Biochemist: The target is ribosomal protein bS18 from the Microgenomates group: MEEVKTRSKKFCHFCKTRTEPRYFDMQSLRRHLSDRGRIVPKMRTGTCAKHQRIVGREIKRARHLAILPFTIRI
The starting antibody Fv is: VH: QVQLQQSAAELARPGASVKMSCKASGYTFTKHLMHWIKQRPGQGLEWIGYIIPEVGYAEYNQKFRDKTTLTADKSSSTAYMQLSSLTSEDSAVYYCARNLPGIWAFAYWGQGTLVTVSA VL: QAVVTQESALTTSPGETVTLTCRSSTGAVTEGHSANWVQEKPDHLFTGLIGGTSKRIPGVPARFSGSLIGDKAALTITGAQTEDEAIYFCALRYFSTSVFGGGTKLTVL

Computed backbone of the complex, before any changes:
């Protein structure tokens, strides 16, 4: 056991469910945005590096279409 | 200059279907959402839904989900709306309207397509 | 289902400043509602004026401005002109959908 202090281990939702982030899937992408509309770091969601890059790309596409905001105040 | 040219007025019988078009020019068709809006005579506006022309994905107002089908043809820069199982409640003017870049908006409007449903 | 409410009618005079309002039944209107203002002139001529609460659509005269005032979205016409006589609709965004208000008939005498 090389690490004892690991508390909760988050799994990449997209790997586990065998799904991909898609820019028109507003509910899925919202989990990757903060309350102010910024992209949440992968460490916070447990998203793997591959899917984090895809999430970033898909969010940028959604913003350009106005499906998701660039920033938002709740 | 952004232009949205809609198809001609339709006269239809109850129970039939109609399909109308919205031809876009003056911009890159696949870069923007296309909204559809209904106006009944003497009444306000109802948002029907939008289509993402690049992928053909559509989102609908729940009221219109079983009534309408939104499609797009990238090669002709044309969006389509089909109304099915027509009733007199479907008699209205139907508009297409385009977003702004990065902003949810009803910025540029087509001239409207009148649909008349009569027995 | 959210209800969007506007004044049914307002009267103003050329050169006056008039403000139209747009209220949501769900609570305060915020930037997230992406308030839109659309003008309807006779013969079903629709023109977008404002989107995203305050963004003027290209080509729209500077006398039209959008804002949030209190709990409502607002369209202000600074120095109204006779050609501004029209019906003005607001629309508010709720997630992936939009709801239009009933429209305000603006008379310019």
């Amino acid at each position: 056991m090389e690490e004892v202090k690991t508390r909760s281990k988050k799994f990449c939702h997209f790997c586990k469910t065998r799904t991909e982030p898609r820019y028109f899937d507003m509910q899925s992408l919202r989990r990757h945005l903060s309350d102010r509309g910024r992209i949440v770091p992968k460490m916070r969601t447990g998203t793997c590096a591959k899917h984090q890059r895809i999430v970033g790309r898909e969010i940028k596409r959604a913003r350009h279409l106005a499906i998701l905001p660039f920033t938002i105040r709740i | 200059q952004v232009q949205l040219q809609q198809s001609a007025a339709e006269l239809a019988r109850p129970g039939a279907s109609v399909k109308m078009s919205c031809k876009a020019s003056g911009y890159t068709f696949t870069k923007h959402l296309m909204h559809w809006i209904k106006q009944r005579p003497g009444q306000g506006l109802e948002w029907i839904g939008y289509i993402i022309p690049e992928v053909g994905y559509a989102e609908y107002n729940q009221k219109f989900r079983d009534k309408t089908t939104l499609t797009a043809d990238k090669s002709s820069s044309t969006a389509y709306m089909q109304l099915s199982s027509l009733t007199s409640e479907d008699s209205a003017v139907y508009y297409c309207a385009r977003n702004l870049p990065g902003i949810w908006a009803f910025a540029y409007w087509g001239q409207g397509t009148l649909v008349t449903v009569s027995a | 289902q959210a209800v969007v409410t506007q004044e049914s009618a307002l009267t103003t005079s050329p050169g006056e400043t008039v403000t139209l309002t747009c209220r949501s039944s769900t609570g305060a209107v915020t930037e997230g509602h992406s308030a839109n203002w659309v003008q309807e002139k006779p013969d079903h001529l629709f023109t977008g004026l404002i989107g995203g609460t305050s963004k003027r659509i290209p080509g729209v005269p500077a006398r039209f401005s959008g804002s949030l005032i209190g709990d409502k979205a607002a369209l202000t016409i600074t120095g109204a002109q006779t050609e501004d006589e029209a019906i003005y609709f607001c629309a508010l965004r709720y997630f992936s959908t939009s709801v239009f208000g009933g429209g305000t008939k603006l008379t310019v005498l």
Where does it sit?

Structural biologist: Across loops and helix ends. Numbering is sequential along each chain; antibody residues carry HC or LC (heavy or light chain), and unlabelled residues are the target's. HC Ile52, HC Val55 and HC Tyr57 cover the Tyr23–Phe24 pair, and HC Leu33 rests against Leu65 and Ile67. HC Gly102, HC Asn99 and LC Arg93 hydrogen-bond to the backbone from His64 to Ile67. All structures and binding effects here are computed judgements of a modelled interface, not measurements.

Biochemist: What do HC p.His32Leu and HC p.Tyr50Met do?

Structural biologist: They are predicted to be harmless. HC position 32 still only grazes Leu65. The flexible HC Met50 finds Met26, but HC Asn99 loses its bond to Leu65, so the changes may cancel.

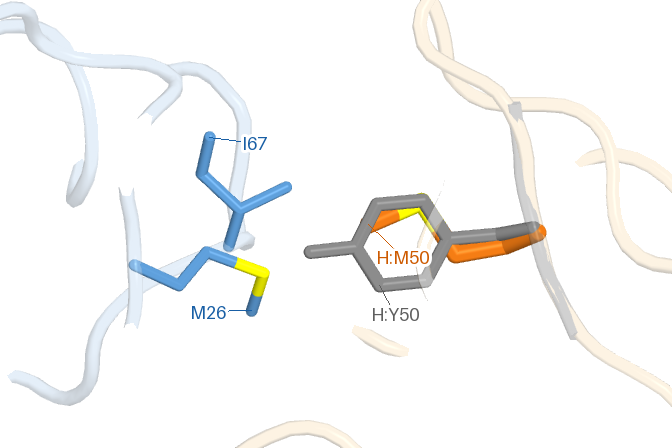
HC p.Tyr50Met near Met26 and Ile67, with the earlier binder overlaid on the new pose, old side chain gray, new orange and target blue. Only one of the repeated predictions is pictured each time, with dashes for its possible hydrogen bonds; only those that persist from model to model count as bonds in the text.

Biochemist: And HC p.Gly102Gln with LC p.Arg93Gly?

Structural biologist: The predicted effect is neutral. HC Gln102 keeps the backbone bond to His64 and also leans against that residue. LC Gly93 gives up arginine's bonds to Ala66 and Ile67, perhaps offset by HC Trp104 reaching Phe70.

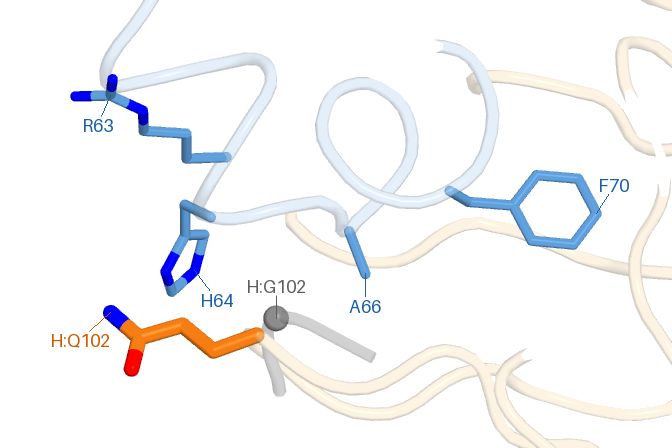
HC p.Gly102Gln with Arg63, His64, Ala66 and Phe70.

Biochemist: HC p.Glu54Val and HC p.Tyr57Met, in CDR-H2?

Structural biologist: A predicted loss. HC position 54 stays marginal to Tyr23, and methionine still meets Phe24. HC Ile52 leaves Tyr23, which may matter, though new contacts form at Met26.

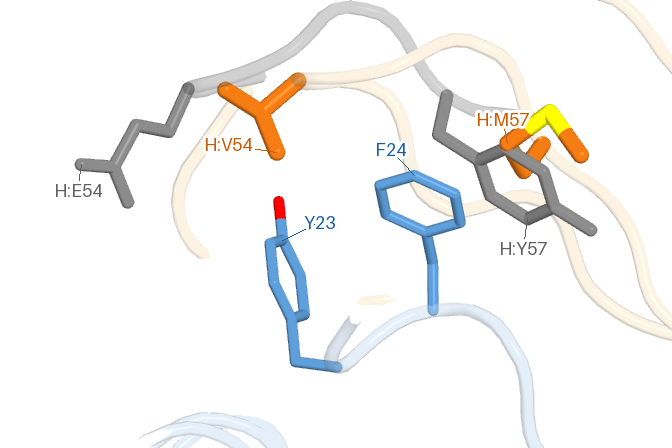
HC p.Tyr57Met and HC p.Glu54Val beside Tyr23 and Phe24.

Biochemist: What about HC p.Glu54Asp, HC p.Asn99Arg and LC p.Ser96Ala?

Structural biologist: That variant is expected to reduce affinity. Arginine loses the bond HC Asn99 makes to Leu65, and the antibody repositions, possibly to accommodate the longer side chain. The other new residues only skim the target.

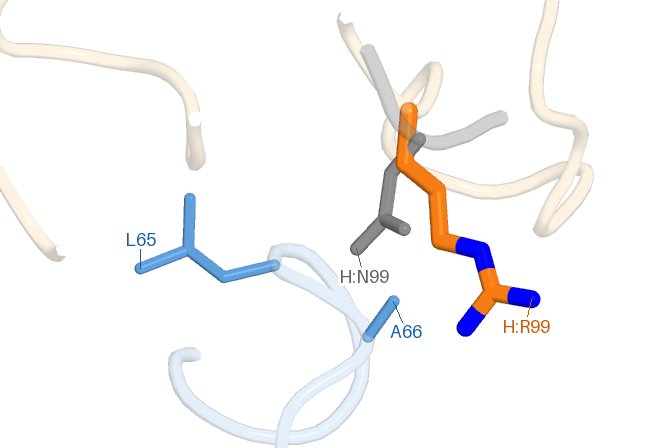
HC p.Asn99Arg near Leu65 and Ala66.

Biochemist: HC p.Val55Tyr, HC p.Asn99Leu and HC p.Pro101Phe?

Structural biologist: A large predicted loss, and the antibody cannot be placed reliably. The swaps add bulk by Phe24 and His64 and remove the amide that bonds to Leu65, but without a trustworthy structure the cause stays open.

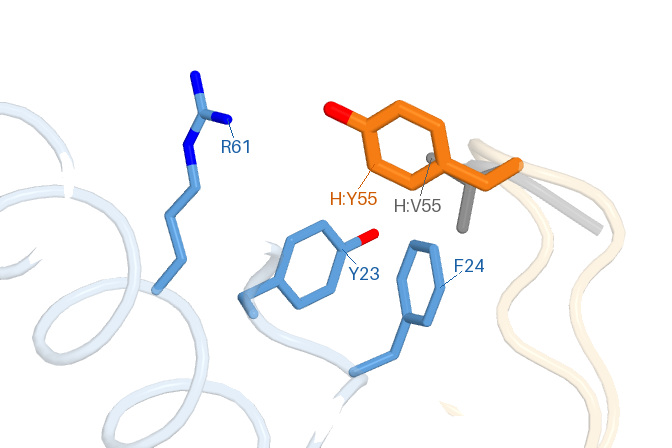
HC p.Val55Tyr overlaid on the earlier design's pose, with Tyr23, Phe24 and Arg61.

Biochemist: How does HC p.Tyr57Asp fare with LC p.Gly32Ile?

Structural biologist: The predicted effect is negative. Short, charged aspartate hardly reaches Phe24 and is probably a poor cover for its ring. HC Leu33 also leaves Leu65, while LC Ile32 finds no lasting partner.

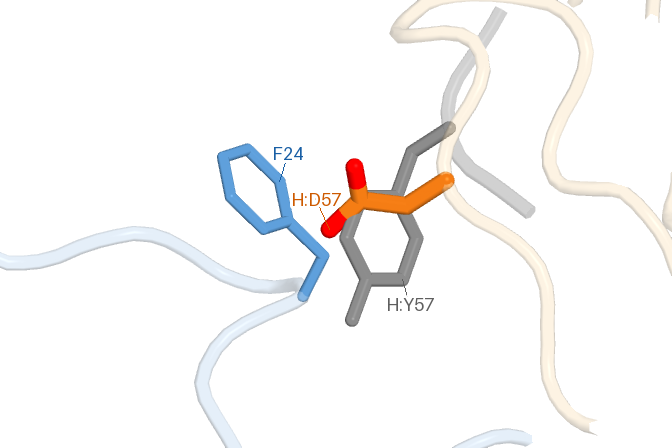
HC p.Tyr57Asp beside Phe24.

Biochemist: Suppose HC p.Val55Tyr comes with HC p.Gly102Leu and HC p.Ile103Trp.

Structural biologist: The combination is predicted to be harmful. HC Tyr55 retains Tyr23 and Phe24, HC Leu102 keeps the backbone bond and adds packing against His64 and Phe70, and HC Trp103 merely brushes Ala66. These contacts don't explain the loss.

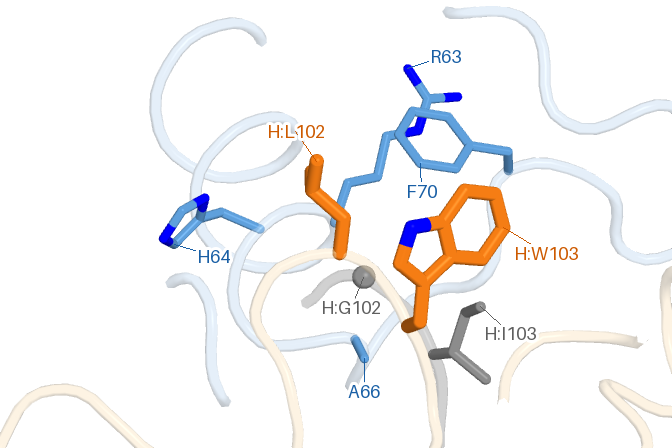
HC p.Gly102Leu and HC p.Ile103Trp with Arg63, His64, Ala66 and Phe70.

Biochemist: And two aromatics, HC p.Asn99Phe and LC p.Arg93Tyr?

Structural biologist: They are expected to reduce affinity. The rings meet Ala66 and Pro69, and LC Tyr93 still bonds to Ile67. But the antibody moves and the backbone bonds to His64, Leu65 and Ala66 disappear, which the extra packing apparently cannot repay.

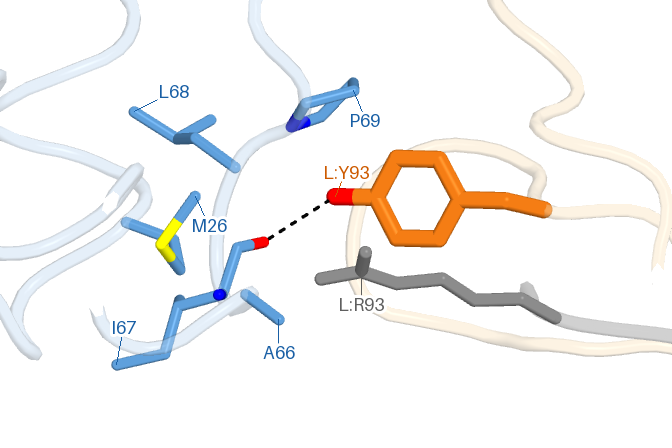
LC p.Arg93Tyr with Met26 and Ala66 through Pro69.

Biochemist: Threonines, through HC p.Lys31Thr and HC p.Gly102Thr?

Structural biologist: No real change is predicted. HC position 31 stays peripheral, and HC Leu33 slips off Leu65. HC Thr102 keeps the His64 bond, which uses main-chain atoms and so needs no particular side chain.

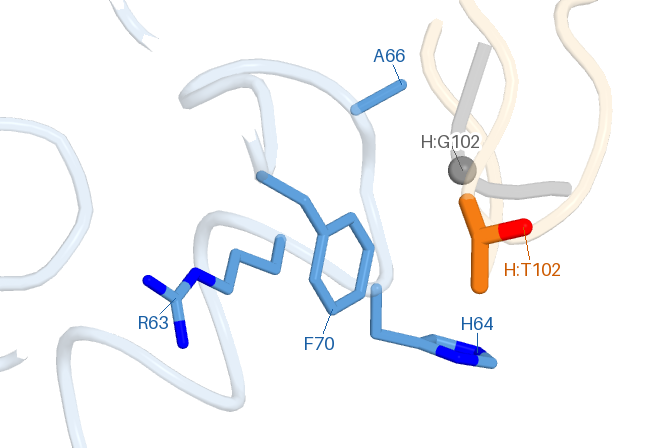
HC p.Gly102Thr with Arg63, His64, Ala66 and Phe70.

Biochemist: HC p.Tyr57Arg with LC p.Phe95Leu?

Structural biologist: A predicted gain, so both swaps enter the running best, replacing the starting design. Arginine's long side chain lies against Phe24, as tyrosine does. LC Leu95 makes a hydrophobic contact with Ile74 that phenylalanine lacks, and HC Glu54 now hydrogen-bonds to Tyr23. Either swap could be responsible.

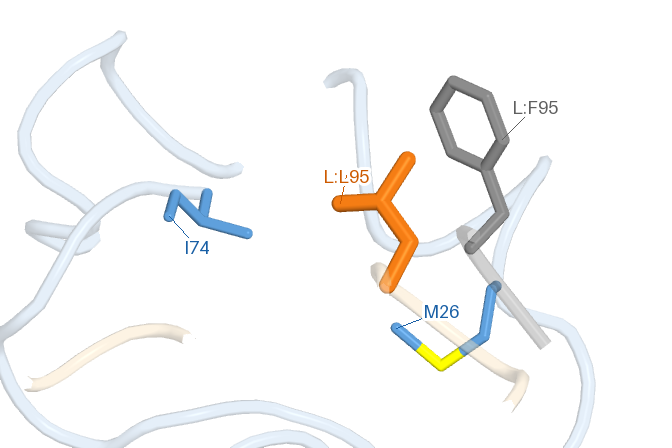
LC p.Phe95Leu near Met26 and Ile74.

Biochemist: On that background, HC p.Leu33Val, HC p.Pro101Leu and HC p.Trp104Tyr?

Structural biologist: They are predicted to be harmless, but are not kept. The smaller HC Val33 still covers Leu65 and Ile67, HC Leu101 extends from His64 to Leu65, and HC position 104 remains marginal. Losing the Tyr23 bond may offset the added packing.

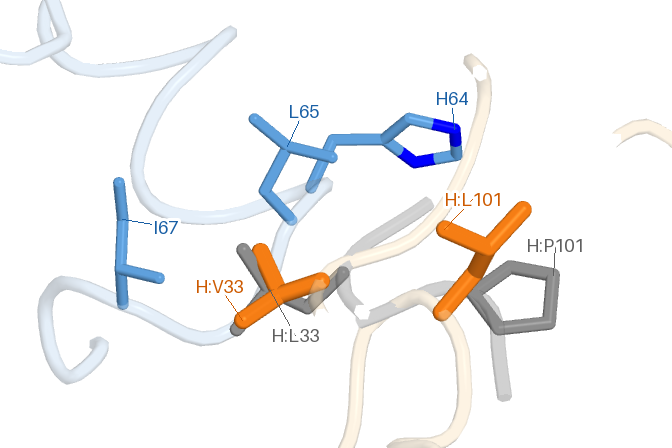
HC p.Leu33Val and HC p.Pro101Leu against His64, Leu65 and Ile67.

Biochemist: What of LC p.Gly32Glu and LC p.Arg93Gln?

Structural biologist: The predicted effect is negative. Glutamine keeps the backbone bond to Ala66 but drops the one to Ile67. LC Glu32 only grazes Ile72, so its charge may lack a partner in this arrangement.

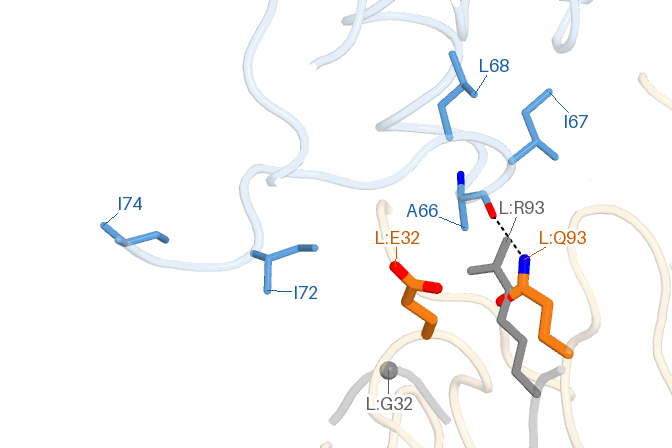
LC p.Arg93Gln and LC p.Gly32Glu with Ala66, Ile67, Leu68, Ile72 and Ile74.

Biochemist: And LC p.Arg93Gln with HC p.Glu54Leu?

Structural biologist: Predicted affinity stays about level. The antibody settles differently, with glutamine bonding to Ile67 and resting against Pro69, and LC Leu95 meeting Leu68. In exchange, leucine cannot make HC Glu54's bond to Tyr23, and the bonds to Leu65 and Ala66 go too.

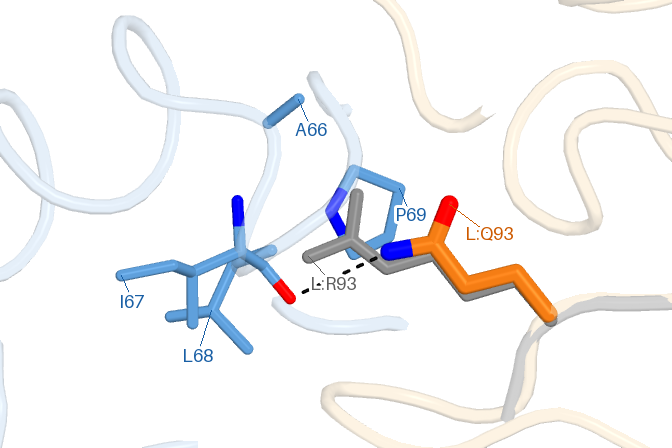
LC p.Arg93Gln beside Ala66 through Pro69, with the earlier binder overlaid on the new pose.

Biochemist: HC p.Tyr50Trp plus HC p.Ile52Leu?

Structural biologist: A predicted loss, despite broader hydrophobic contact. Tryptophan spans Met26 and Ile67, while leucine trades Ile67 for Phe24 and Leu65. HC Arg57 switches from packing against Phe24 to bonding with its backbone, and HC Leu33 loses Leu65, so the swaps may displace useful neighbours.

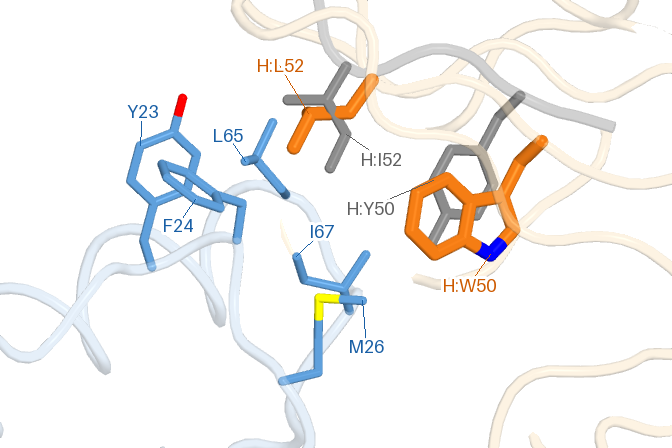
HC p.Ile52Leu and HC p.Tyr50Trp with Tyr23, Phe24, Met26, Leu65 and Ile67.

Biochemist: How about HC p.Gly102Lys with LC p.Arg93Gln?

Structural biologist: This pair is expected to enhance affinity and joins the running best. The antibody shifts, and LC Gln93 again engages Ile67 and Pro69. Lysine lies against His64 in place of glycine's backbone bond. HC Glu59 bonds to the Met26 backbone, though it nears the like-charged Asp25, and the Tyr23 bond is lost. Since LC Gln93 features in losing, level and improved variants, its value seems to depend on context.

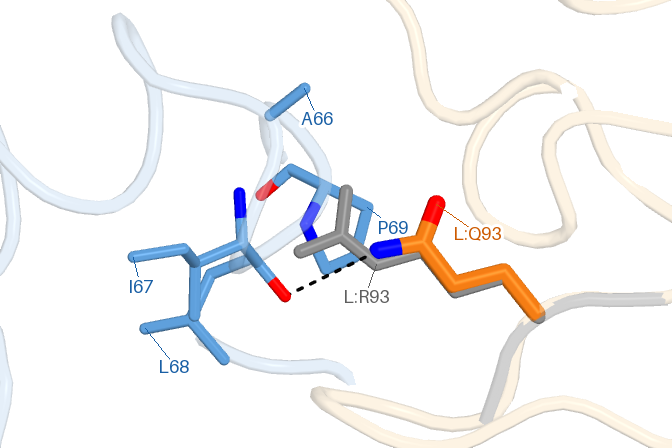
LC p.Arg93Gln near Ala66 through Pro69, with the previous binder superposed on the new pose.

Biochemist: Then HC p.Pro101Arg, HC p.Ala105Ser and LC p.Gly32Glu?

Structural biologist: The trio is predicted to be helpful and is carried forward. Where glycine only skims Pro69 and Phe70, LC Glu32 forms a salt bridge with Arg36, bonds to the Ile72 backbone and nestles against Pro69 and Thr71. The HC swaps make little or no contact, so glutamate is the likeliest contributor, though it isn't isolated. Unlike in its earlier variant, it has a charge partner, perhaps thanks to the shifted antibody.

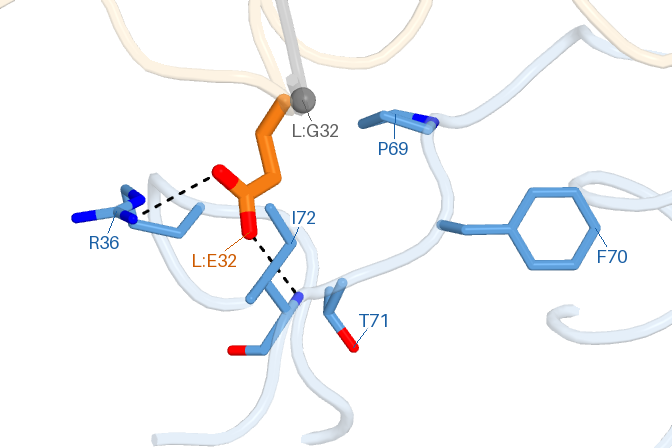
LC p.Gly32Glu with Arg36 and Pro69 through Ile72.

Biochemist: And HC p.Arg57Tyr with LC p.Leu95Trp?

Structural biologist: The predicted effect is strongly negative. The restored tyrosine still meets Phe24, and tryptophan reaches beyond Leu68 to the target's Arg30 and Leu33. Some backbone bonds return, but LC Glu32 loses Pro69 and Thr71, and HC Ile52 loses Ile67. The bulky ring may disturb the fit, though the loss of arginine could also matter.

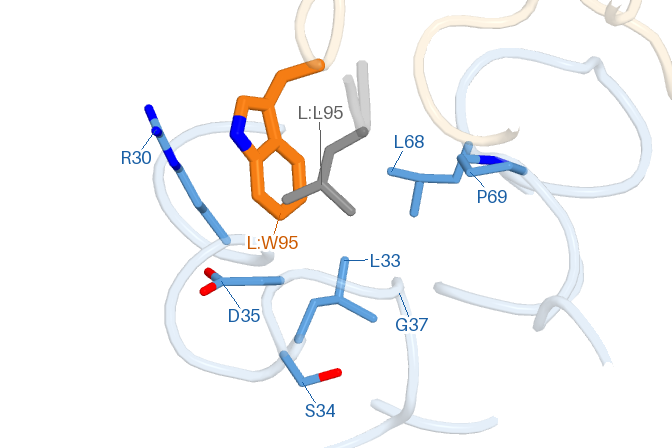
LC p.Leu95Trp among the target's Arg30, Leu33, Ser34, Asp35, Gly37, Leu68 and Pro69.

Biochemist: Which design comes out best overall?

Structural biologist: The one with HC p.Tyr57Arg, HC p.Pro101Arg, HC p.Gly102Lys, HC p.Ala105Ser, LC p.Gly32Glu, LC p.Arg93Gln and LC p.Phe95Leu. It shows a large predicted gain over the start, with a confidently modelled interface: VH: QVQLQQSAAELARPGASVKMSCKASGYTFTKHLMHWIKQRPGQGLEWIGYIIPEVGRAEYNQKFRDKTTLTADKSSSTAYMQLSSLTSEDSAVYYCARNLRKIWSFAYWGQGTLVTVSA VL: QAVVTQESALTTSPGETVTLTCRSSTGAVTEEHSANWVQEKPDHLFTGLIGGTSKRIPGVPARFSGSLIGDKAALTITGAQTEDEAIYFCALQYLSTSVFGGGTKLTVL

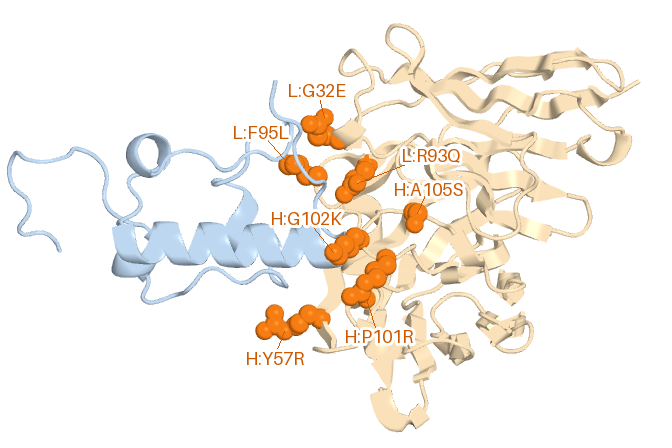
The final complex, target pale blue and antibody pale orange, with side chains that differ from the start as orange spheres.

Biochemist: So what does this target want?

Structural biologist: The predictions favor hydrophobic cover for Tyr23, Phe24 and Ile67, shared among HC Leu33, HC Tyr50, HC Ile52, HC Val55 and HC Trp104. They also favor long side chains against the target's rings, with HC Arg57 at Phe24 and HC Lys102 at His64, and a moderate aliphatic residue, LC Leu95, at Leu68. Exposed backbone suits polar partners: LC Gln93 for Ile67, HC Glu59 for Met26, and LC Glu32 for Ile72, provided that acid can also reach Arg36.

Predicted losses accompany every replacement of HC Asn99 tried, aspartate at HC position 57, tyrosine at HC position 55, and tryptophan at HC positions 50 and 103 or LC position 95. All come alongside other swaps, so these are cautions, but extra bulk and extra contacts often fail to improve the modelled fit.